# Redesigning a minibinder against ribonuclease VapC

The target is ribonuclease VapC from Actinomycetota, a member of a family of bacterial toxins that cleave RNA. The site combines a helical surface with neighboring strands and loops, and the binder is a helical miniprotein of 93 residues. All structures and binding outcomes here are computed; none has been measured.

Target sequence: MAQAPQGRREMSDAVPVFVIDSSVAYKWFSSREESRVSEALELLAGHAAGELLLAAPAHMPAEVVNGLRYSRIDAAAVHTAIEGLSEAEIVTVPLDTELLSSALDLALAYDLTMHDALFPALAVRLGCELVTADRAQARVSQCPVRLLA

Starting binder: RSSFSFLFKRVIEVYAKKNGISIEDAEDIFIKRIKIFLFAAEMVEENDDDDDEEEEIEELIDKEFPGFSDDEKERMSIRLSSIIELIKFIRRR

Modelled complex:
């Protein structure tokens, strides 16, 4: 079993958790020439290898599919991407009352849509880093944010 | 050799390059790791919180990985248990 990059750890060490937004997951299906696609795929690779765990609010897959709908690829390719999202086994979190309330507070404070605010809200709840390509979400200061832009 | 989806073929290529290993070696790693993730997701979805979860994990690992050593099986069981606990923490409600 491979250890984390910052050194070897015993089996009691927890793997790091990251919240990703739709812009990061969208890059998994983008041309390799688009920015930061390799970095986004490295996150998925670490997740699939059990070296880290990726989480997202439950609306994330629908947002990715909506973005692909407008990207000029045919419907068969979008259906293939939906299957890929399911295979990725991203840990999706239901949009419960506490998450919605937290997201509203962030949306009001940073002038975000509710859909965008749900990502940092989950990262705050979990006490972990948010990874996003969205500069608006990166303004949230209540959690660490890694910008893939 | 297993057949990977388009997305996972991209993932395997990136993993192999980052870790300096062959595509074939990366594929072997992911066959095992995907099984462990699928087991974790299934066990959390069953929402079984009773005290025999560790026994269920050990039985599953014995069943699905019969050619592995006792040490390898124990490491897999601990990893699976850790992933289950992290998923439960992430989804807590």
């Amino acid at each position: 079993m491979a250890q984390a990059p910052q050194g070897r750890r015993e089996m009691s060490d927890a793997v790091p958790v990251f919240v990703i937004d739709s812009s990061v997951a969208y890059k998994w299906f983008s041309s390799r020439e688009e920015s930061r696609v390799s970095e986004a795929l490295e996150l998925l690779a670490g997740h699939a290898a059990g070296e880290l765990l990726l989480a997202a609010p439950a609306h994330m897959p629908a947002e990715v599919v909506n973005g692909l709908r407008y990207s000029r690829i045919d419907a068969a390719a979008v259906h293939t991407a939906i299957e890929g999202l399911s295979e990725a086994e991203i840990v999706t979190v239901p949009l419960d009352t506490e998450l919605l309330s937290s997201a509203l507070d962030l949306a009001l404070a940073y002038d975000l849509t509710m859909h965008d605010a749900l990502f940092p809200a989950l990262a705050v709840r979990l006490g972990c880093e948010l990874v996003t390509a969205d500069r608006a979400q990166a303004r949230v200061s209540q959690c660490p944010v890694r910008l893939l832009a | 050799r297993s057949s990977f989806s388009f997305l996972f073929k991209r993932v395997i290529e990136v993993y192999a390059k980052k870790n300096g290993i062959s595509i074939e070696d990366a594929e072997d790693i992911f066959i095992k790791r995907i099984k462990i993730f699928l087991f974790a997701a299934e066990m959390v979805e069953e929402n079984d919180d009773d005290d025999d979860e560790e026994e269920e994990i050990e039985e599953l690992i014995d069943k699905e990985f019969p050619g592995f050593s006792d040490d390898e099986k124990e490491r897999m069981s601990i990893r699976l248990s850790s992933i289950i606990e992290l998923i439960k923490f992430i989804r807590r409600r």

Initially, binder helix 1 lies against target Trp28, Phe29, Leu41 and Leu44, helix 2 crosses Ala48 and Ala49, and helix 4 reaches Leu53 and Val91. Each variant is built on the running best and compared with it, and all replacements are in the binder.

## Helices 2 and 4 around target Leu53

The first replacement, p.Phe37Met, changes a helix 2 ring that touches target His47, Ala48, Gly50 and Leu53. It is predicted to strengthen binding and becomes the running best. Met37 keeps Ala48 and Leu53, while binder Lys18 gains a salt bridge to target Glu42. A flexible, nonpolar chain may fit here more easily than a ring.

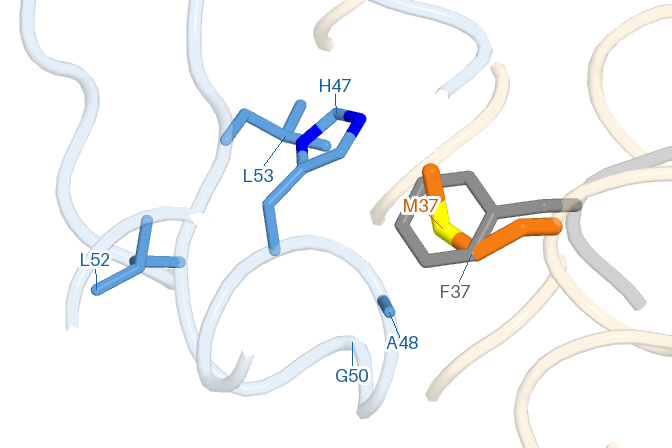
Position 37 in p.Phe37Met, with the old side chain gray, the new one orange, and target residues including Ala48 and Leu53 blue. These views use one predicted model apiece and draw its polar contacts as dashes; the discussion ignores those that don't recur across predictions.

Next come p.Met37Gln, p.Glu85Gly and p.Phe89Asn together. Met37 rests on target Ala48 and Leu53, Glu85 has no stable partner, and Phe89 touches target Pro5. The modelled interaction gets weaker. Gln37 trades its nonpolar contacts for a hydrogen bond to the target His47 backbone, and neither Gly85 nor Asn89 engages the target. Lost packing or a glycine loosening helix 4 could be responsible.

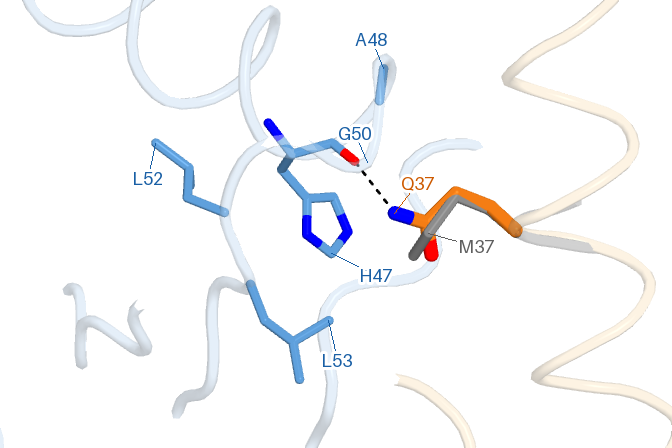
The p.Met37Gln replacement near target His47, Ala48 and Leu53.

In helix 4, p.Arg79Phe removes a hydrogen bond to the backbone of target Gly50. By the model, this variant is more likely to bind, and it is carried forward. Phe79 settles against target Val15, Gly50 and Leu53. Covering that nonpolar patch may help, but the pose also shifts, so the ring need not be the cause.

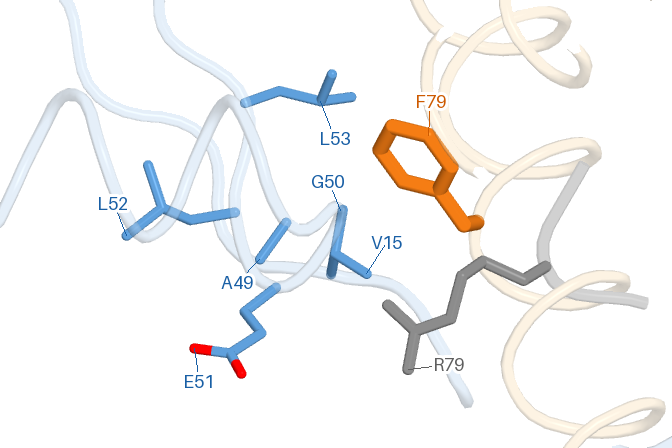
The p.Arg79Phe replacement beside target Val15, Gly50 and Leu53.

With p.Ala41Lys, a charge arrives at a helix 2 position lacking any consistent target contact. Predicted binding is essentially unchanged, and the running best stays. Lys41 forms a salt bridge to target Glu89, which probably gains little over leaving both charges in water.

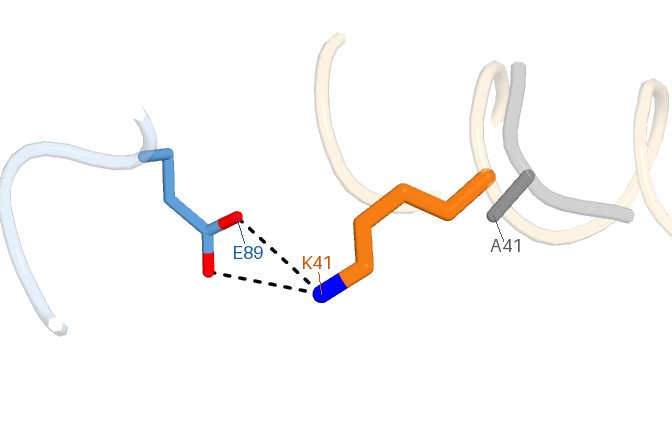
The p.Ala41Lys replacement and target Glu89.

## Helix 1 and the binder's C-terminus

Helix 1 receives p.Phe8Met, p.Arg10Lys and p.Val11Ala. Phe8 only grazes target Glu87; Arg10 hydrogen-bonds to the backbone of target Trp28 and Ser30 and touches Leu41; Val11 sits against target Leu44 and Ala45. The combination is expected to enhance affinity and becomes the running best. Met8 lies on target Glu87 and Ala88, Lys10 keeps the Trp28 bond, and Ala11 retains valine's partners. Binder Ser5 adds a backbone hydrogen bond to target Glu87. Slimmer side chains may seat the helix better, though no single replacement can be credited.

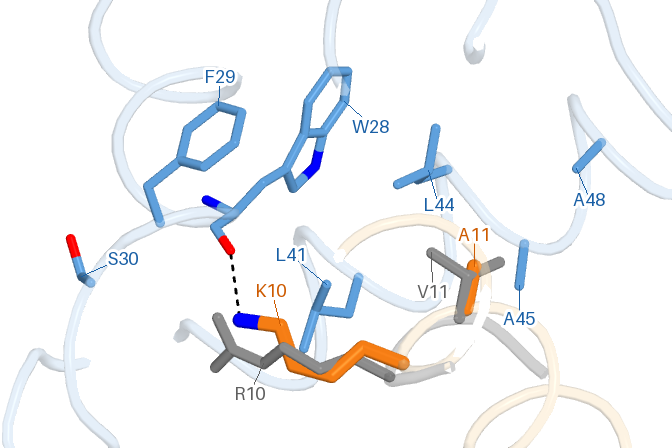
The p.Arg10Lys and p.Val11Ala replacements facing target Trp28, Ser30, Leu44 and Ala45.

At the C-terminus, p.Arg93Asn replaces a residue that just brushes target Asp96. The modelled interaction holds level, and the variant is set aside. Asn93 makes only glancing contact with target Asp96, Glu98 and Arg125, suggesting a peripheral position.

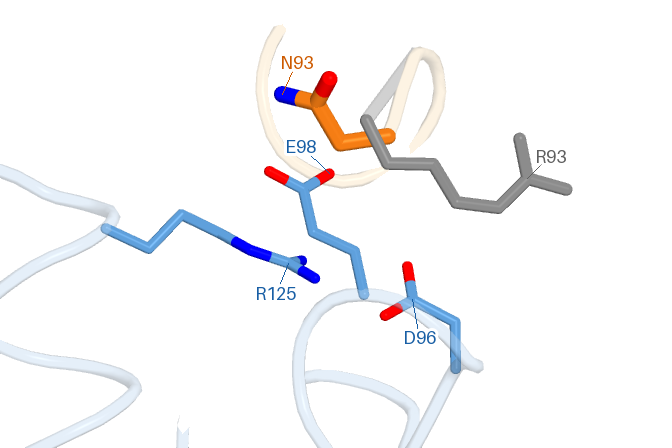
The p.Arg93Asn replacement near target Asp96, Glu98 and Arg125.

Another variant combines p.Leu7Phe, p.Ile78Leu and p.Glu85Ala. Leu7 nestles among target Trp28, Phe29, Leu44 and Gly84, Ile78 touches target Asp13 and Ala14, and Glu85 has no partner. This set is predicted to weaken binding. Phe7 keeps target Phe29 but otherwise moves to Thr80 and Ala81; Leu78 preserves its contacts, and Ala85 makes none. The ring may be too large for leucine's pocket, although the other replacements could contribute.

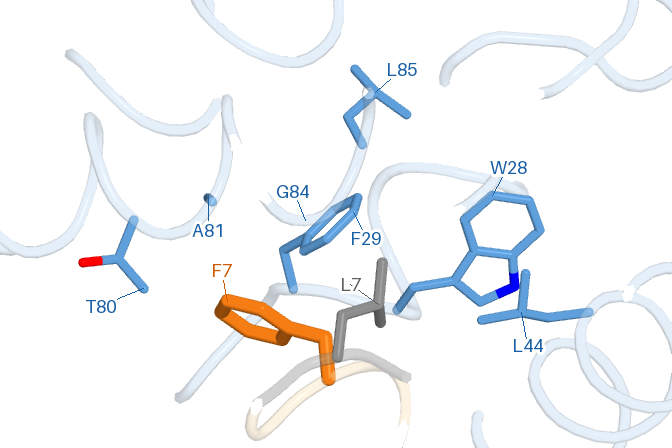
The p.Leu7Phe replacement among target Trp28, Phe29, Leu44, Thr80 and Ala81.

## Helix 4 and the flanking contacts

Helix 4 takes p.Phe79Gln, p.Glu85Lys and p.Leu86Asp. Phe79 covers target Val15, Gly50 and Leu53, Glu85 is unengaged, and Leu86 meets target Val17, Leu53, Val91 and Leu126. Expected affinity stays about the same, so nothing is kept. Gln79 and Lys85 find no partners, and Asp86 retains only target Leu53. The pose shifts, bringing binder Ile34 onto target Ala48 and Met37 onto Leu53. That may compensate, and it suggests that neither Phe79 nor Leu86 is indispensable.

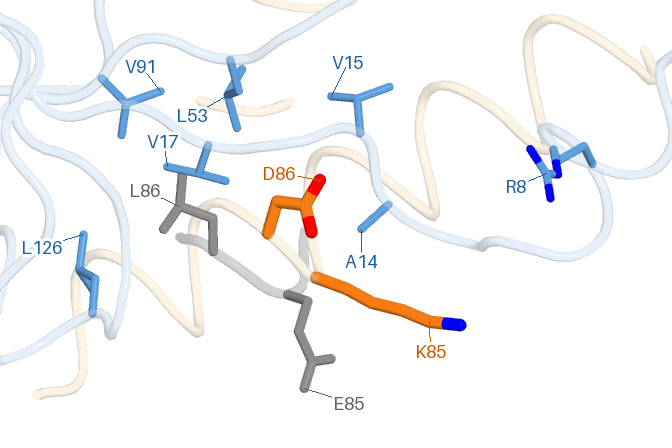
The p.Leu86Asp and p.Glu85Lys replacements, with target Val17, Leu53, Val91 and Leu126.

In helix 2, p.Phe30Val shrinks a side chain spanning target Ala45, Ala48 and Ala49. The design is about as likely to bind, by the model, and is not adopted. Val30 reaches only Ala48, while binder Val14 picks up target Ala45, perhaps offsetting the loss.

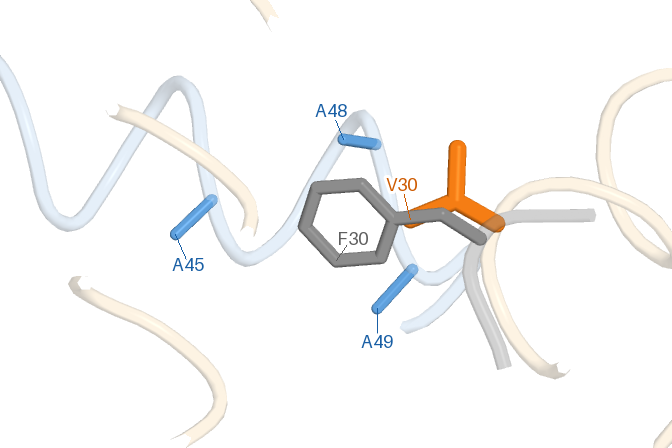
The p.Phe30Val replacement opposite target Ala45, Ala48 and Ala49.

With p.Arg93Met, the arginine skimming target Asp96 becomes nonpolar. No real change in binding is predicted, and arginine stays. Met93 leans on target Arg125, a contact probably too exposed to matter.

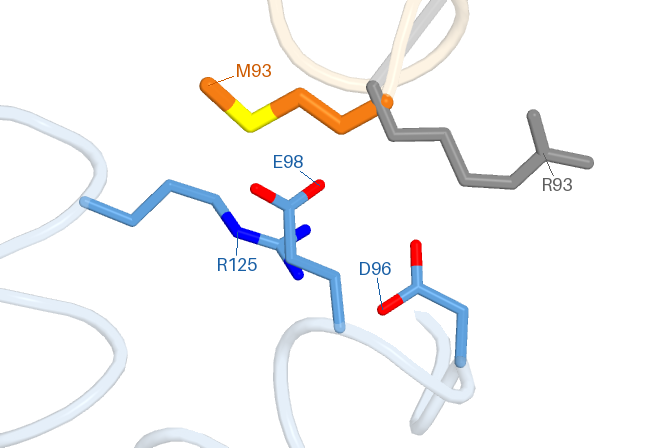
The p.Arg93Met replacement near target Asp96 and Arg125.

The replacement p.Phe89Tyr adds a hydroxyl to a ring now resting on target Arg125 and Leu126. The modelled interaction is much the same, leaving the running best in place. Tyr89 keeps both contacts and hydrogen-bonds to the Arg125 backbone, possibly just substituting for water.

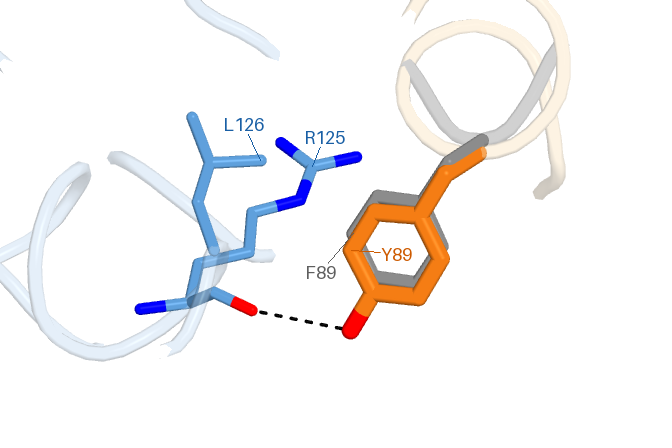
The p.Phe89Tyr replacement against target Arg125 and Leu126.

On its own, p.Glu85Tyr changes a helix 4 residue with no lasting target contact. It is expected to reduce affinity and is dropped. Tyr85 has no stable partner either, so the contacts offer no explanation.

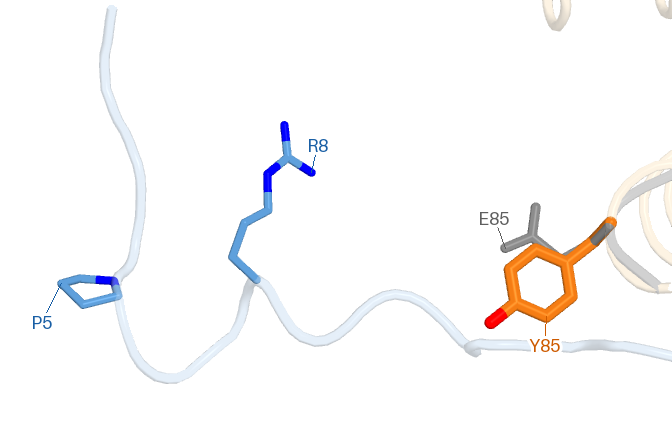
The p.Glu85Tyr replacement, with target Pro5 and Arg8.

## The binder's termini and the target's helical surface

Near the N-terminus, p.Ser3Asp alters a loop residue that scarcely reaches target Glu87. Predicted binding holds steady, and serine remains. Asp3 is equally marginal, presumably too distant for the like charges to repel much.

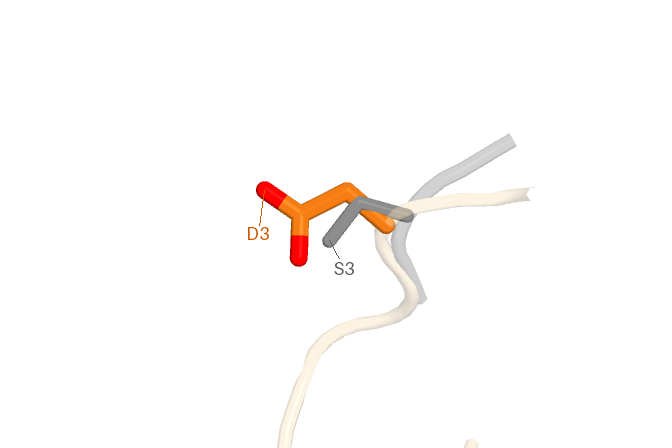
The p.Ser3Asp replacement, with no target residue close enough to draw.

The replacement p.Arg93Glu reverses the charge on the residue brushing target Asp96. By the model, the variant is neither more nor less likely to bind, and it is not retained. Glu93 has no persistent contact, again suggesting that this position contributes little.

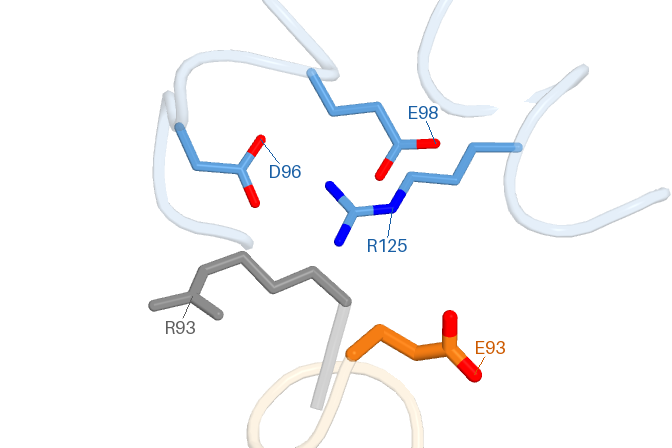
The p.Arg93Glu replacement near target Asp96, Glu98 and Arg125.

The next variant joins p.Met8Lys, p.Val14Asn and p.Ile90Val. Met8 lies on target Glu87 and Ala88, Val14 on target Leu41 and Glu42, and Ile90 on target Val93. The modelled interaction gets much weaker. Lys8 exchanges its packing for a hydrogen bond to the Glu87 backbone, while Asn14 and Val90 keep their predecessors' partners. Putting polar groups on the nonpolar face of helix 1 is a plausible cost, but the effects cannot be separated.

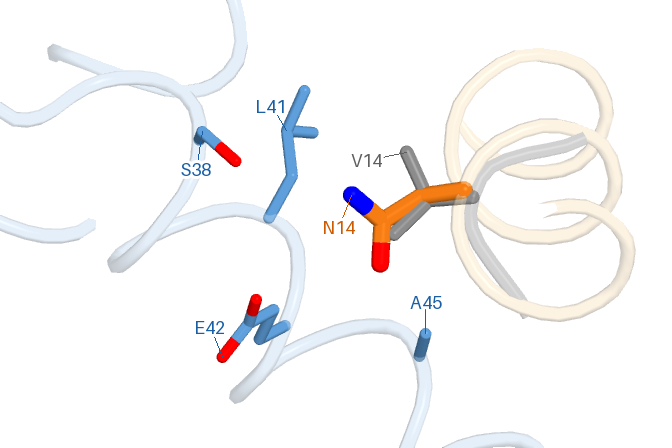
The p.Val14Asn replacement beside target Leu41 and Glu42.

In helix 2, p.Arg33Gln removes hydrogen bonds to target His47, a salt bridge to Glu89, and packing along His47, Ala48 and Ala49. Expected affinity hardly moves, and arginine is kept. Gln33 lies along target Ala48, Ala49 and Gly50, so covering this surface may matter more than the polar bonds.

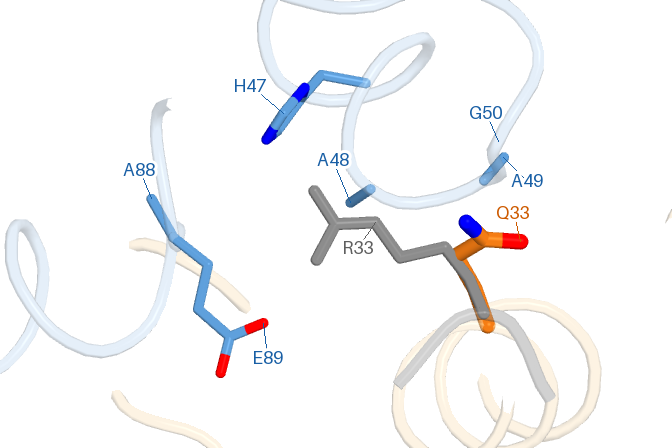
The p.Arg33Gln replacement with target His47, Ala48, Ala49, Gly50 and Glu89.

A further variant carries p.Ala11Phe, p.Val14Asn and p.Ile83Tyr. Ala11 faces target Leu44 and Ala45, Val14 meets target Leu41 and Glu42, and Ile83 touches target Leu53. It is predicted to weaken binding sharply. Phe11 keeps alanine's partners and Tyr83 adds target Val91, but Asn14 disengages. Binder Met8, Lys10 and Tyr15 lose target Ala88, Trp28 and Ala45, respectively, as though the ring at position 11 wedges helix 1 away. Both large predicted losses include p.Val14Asn, which makes it suspect, though it is never tested alone.

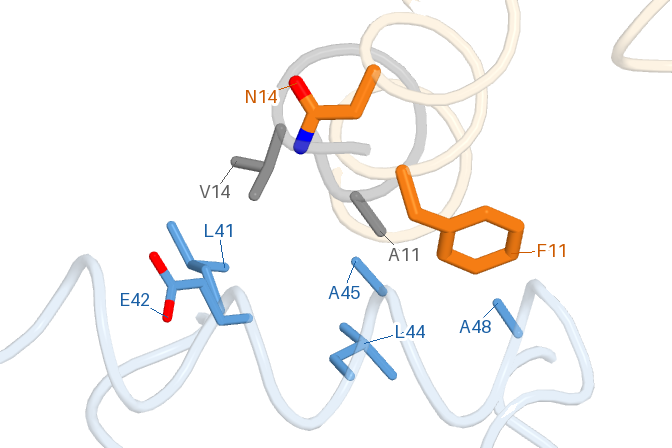
The p.Ala11Phe and p.Val14Asn replacements facing target Leu41, Glu42, Leu44 and Ala45.

## What the target wants

The overall best design carries p.Phe8Met, p.Arg10Lys, p.Val11Ala, p.Phe37Met and p.Arg79Phe. By the model, it is far more likely to bind than the starting design, and its interface is confidently predicted.

Final binder: RSSFSFLMKKAIEVYAKKNGISIEDAEDIFIKRIKIMLFAAEMVEENDDDDDEEEEIEELIDKEFPGFSDDEKERMSIFLSSIIELIKFIRRR

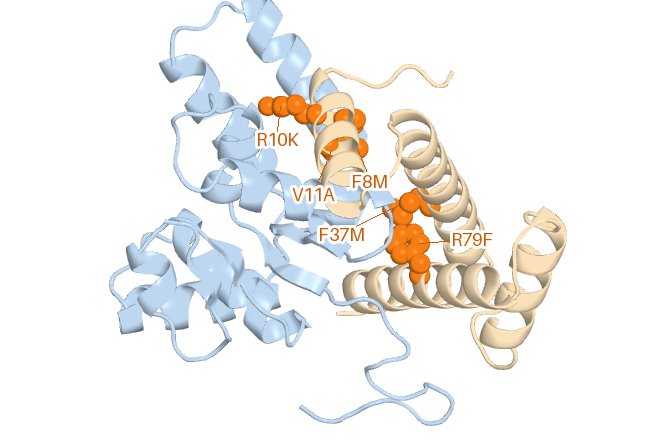
The final complex, with the target pale blue, the binder pale orange, and side chains that differ from the start as orange spheres.

The predictions favor a closely fitted, largely nonpolar helix 1, although this evidence comes from combined replacements. That means leucine at binder position 7 against target Trp28, Phe29 and Leu44, methionine at 8, a small residue at 11, and valine at 14 against target Leu41. Binder Ser5, Lys10 and Tyr15 supply the surrounding hydrogen bonds.

Binder Phe30 and Arg33 cover target Ala48 and Ala49 but each tolerates a smaller substitute. Methionine is favored over phenylalanine at 37, even though it has no steady contact in the final model. Binder Phe79, Ile83 and Leu86 gather around target Leu53, where nonpolar side chains suit the surface, though a shifted pose accommodates polar ones at 79 and 86.

The predictions argue against tyrosine at binder position 85 and, less certainly, against rings at 7 or 11 and polar residues at 8 or 14. Extra salt bridges and hydrogen bonds at the rim bring no predicted gain.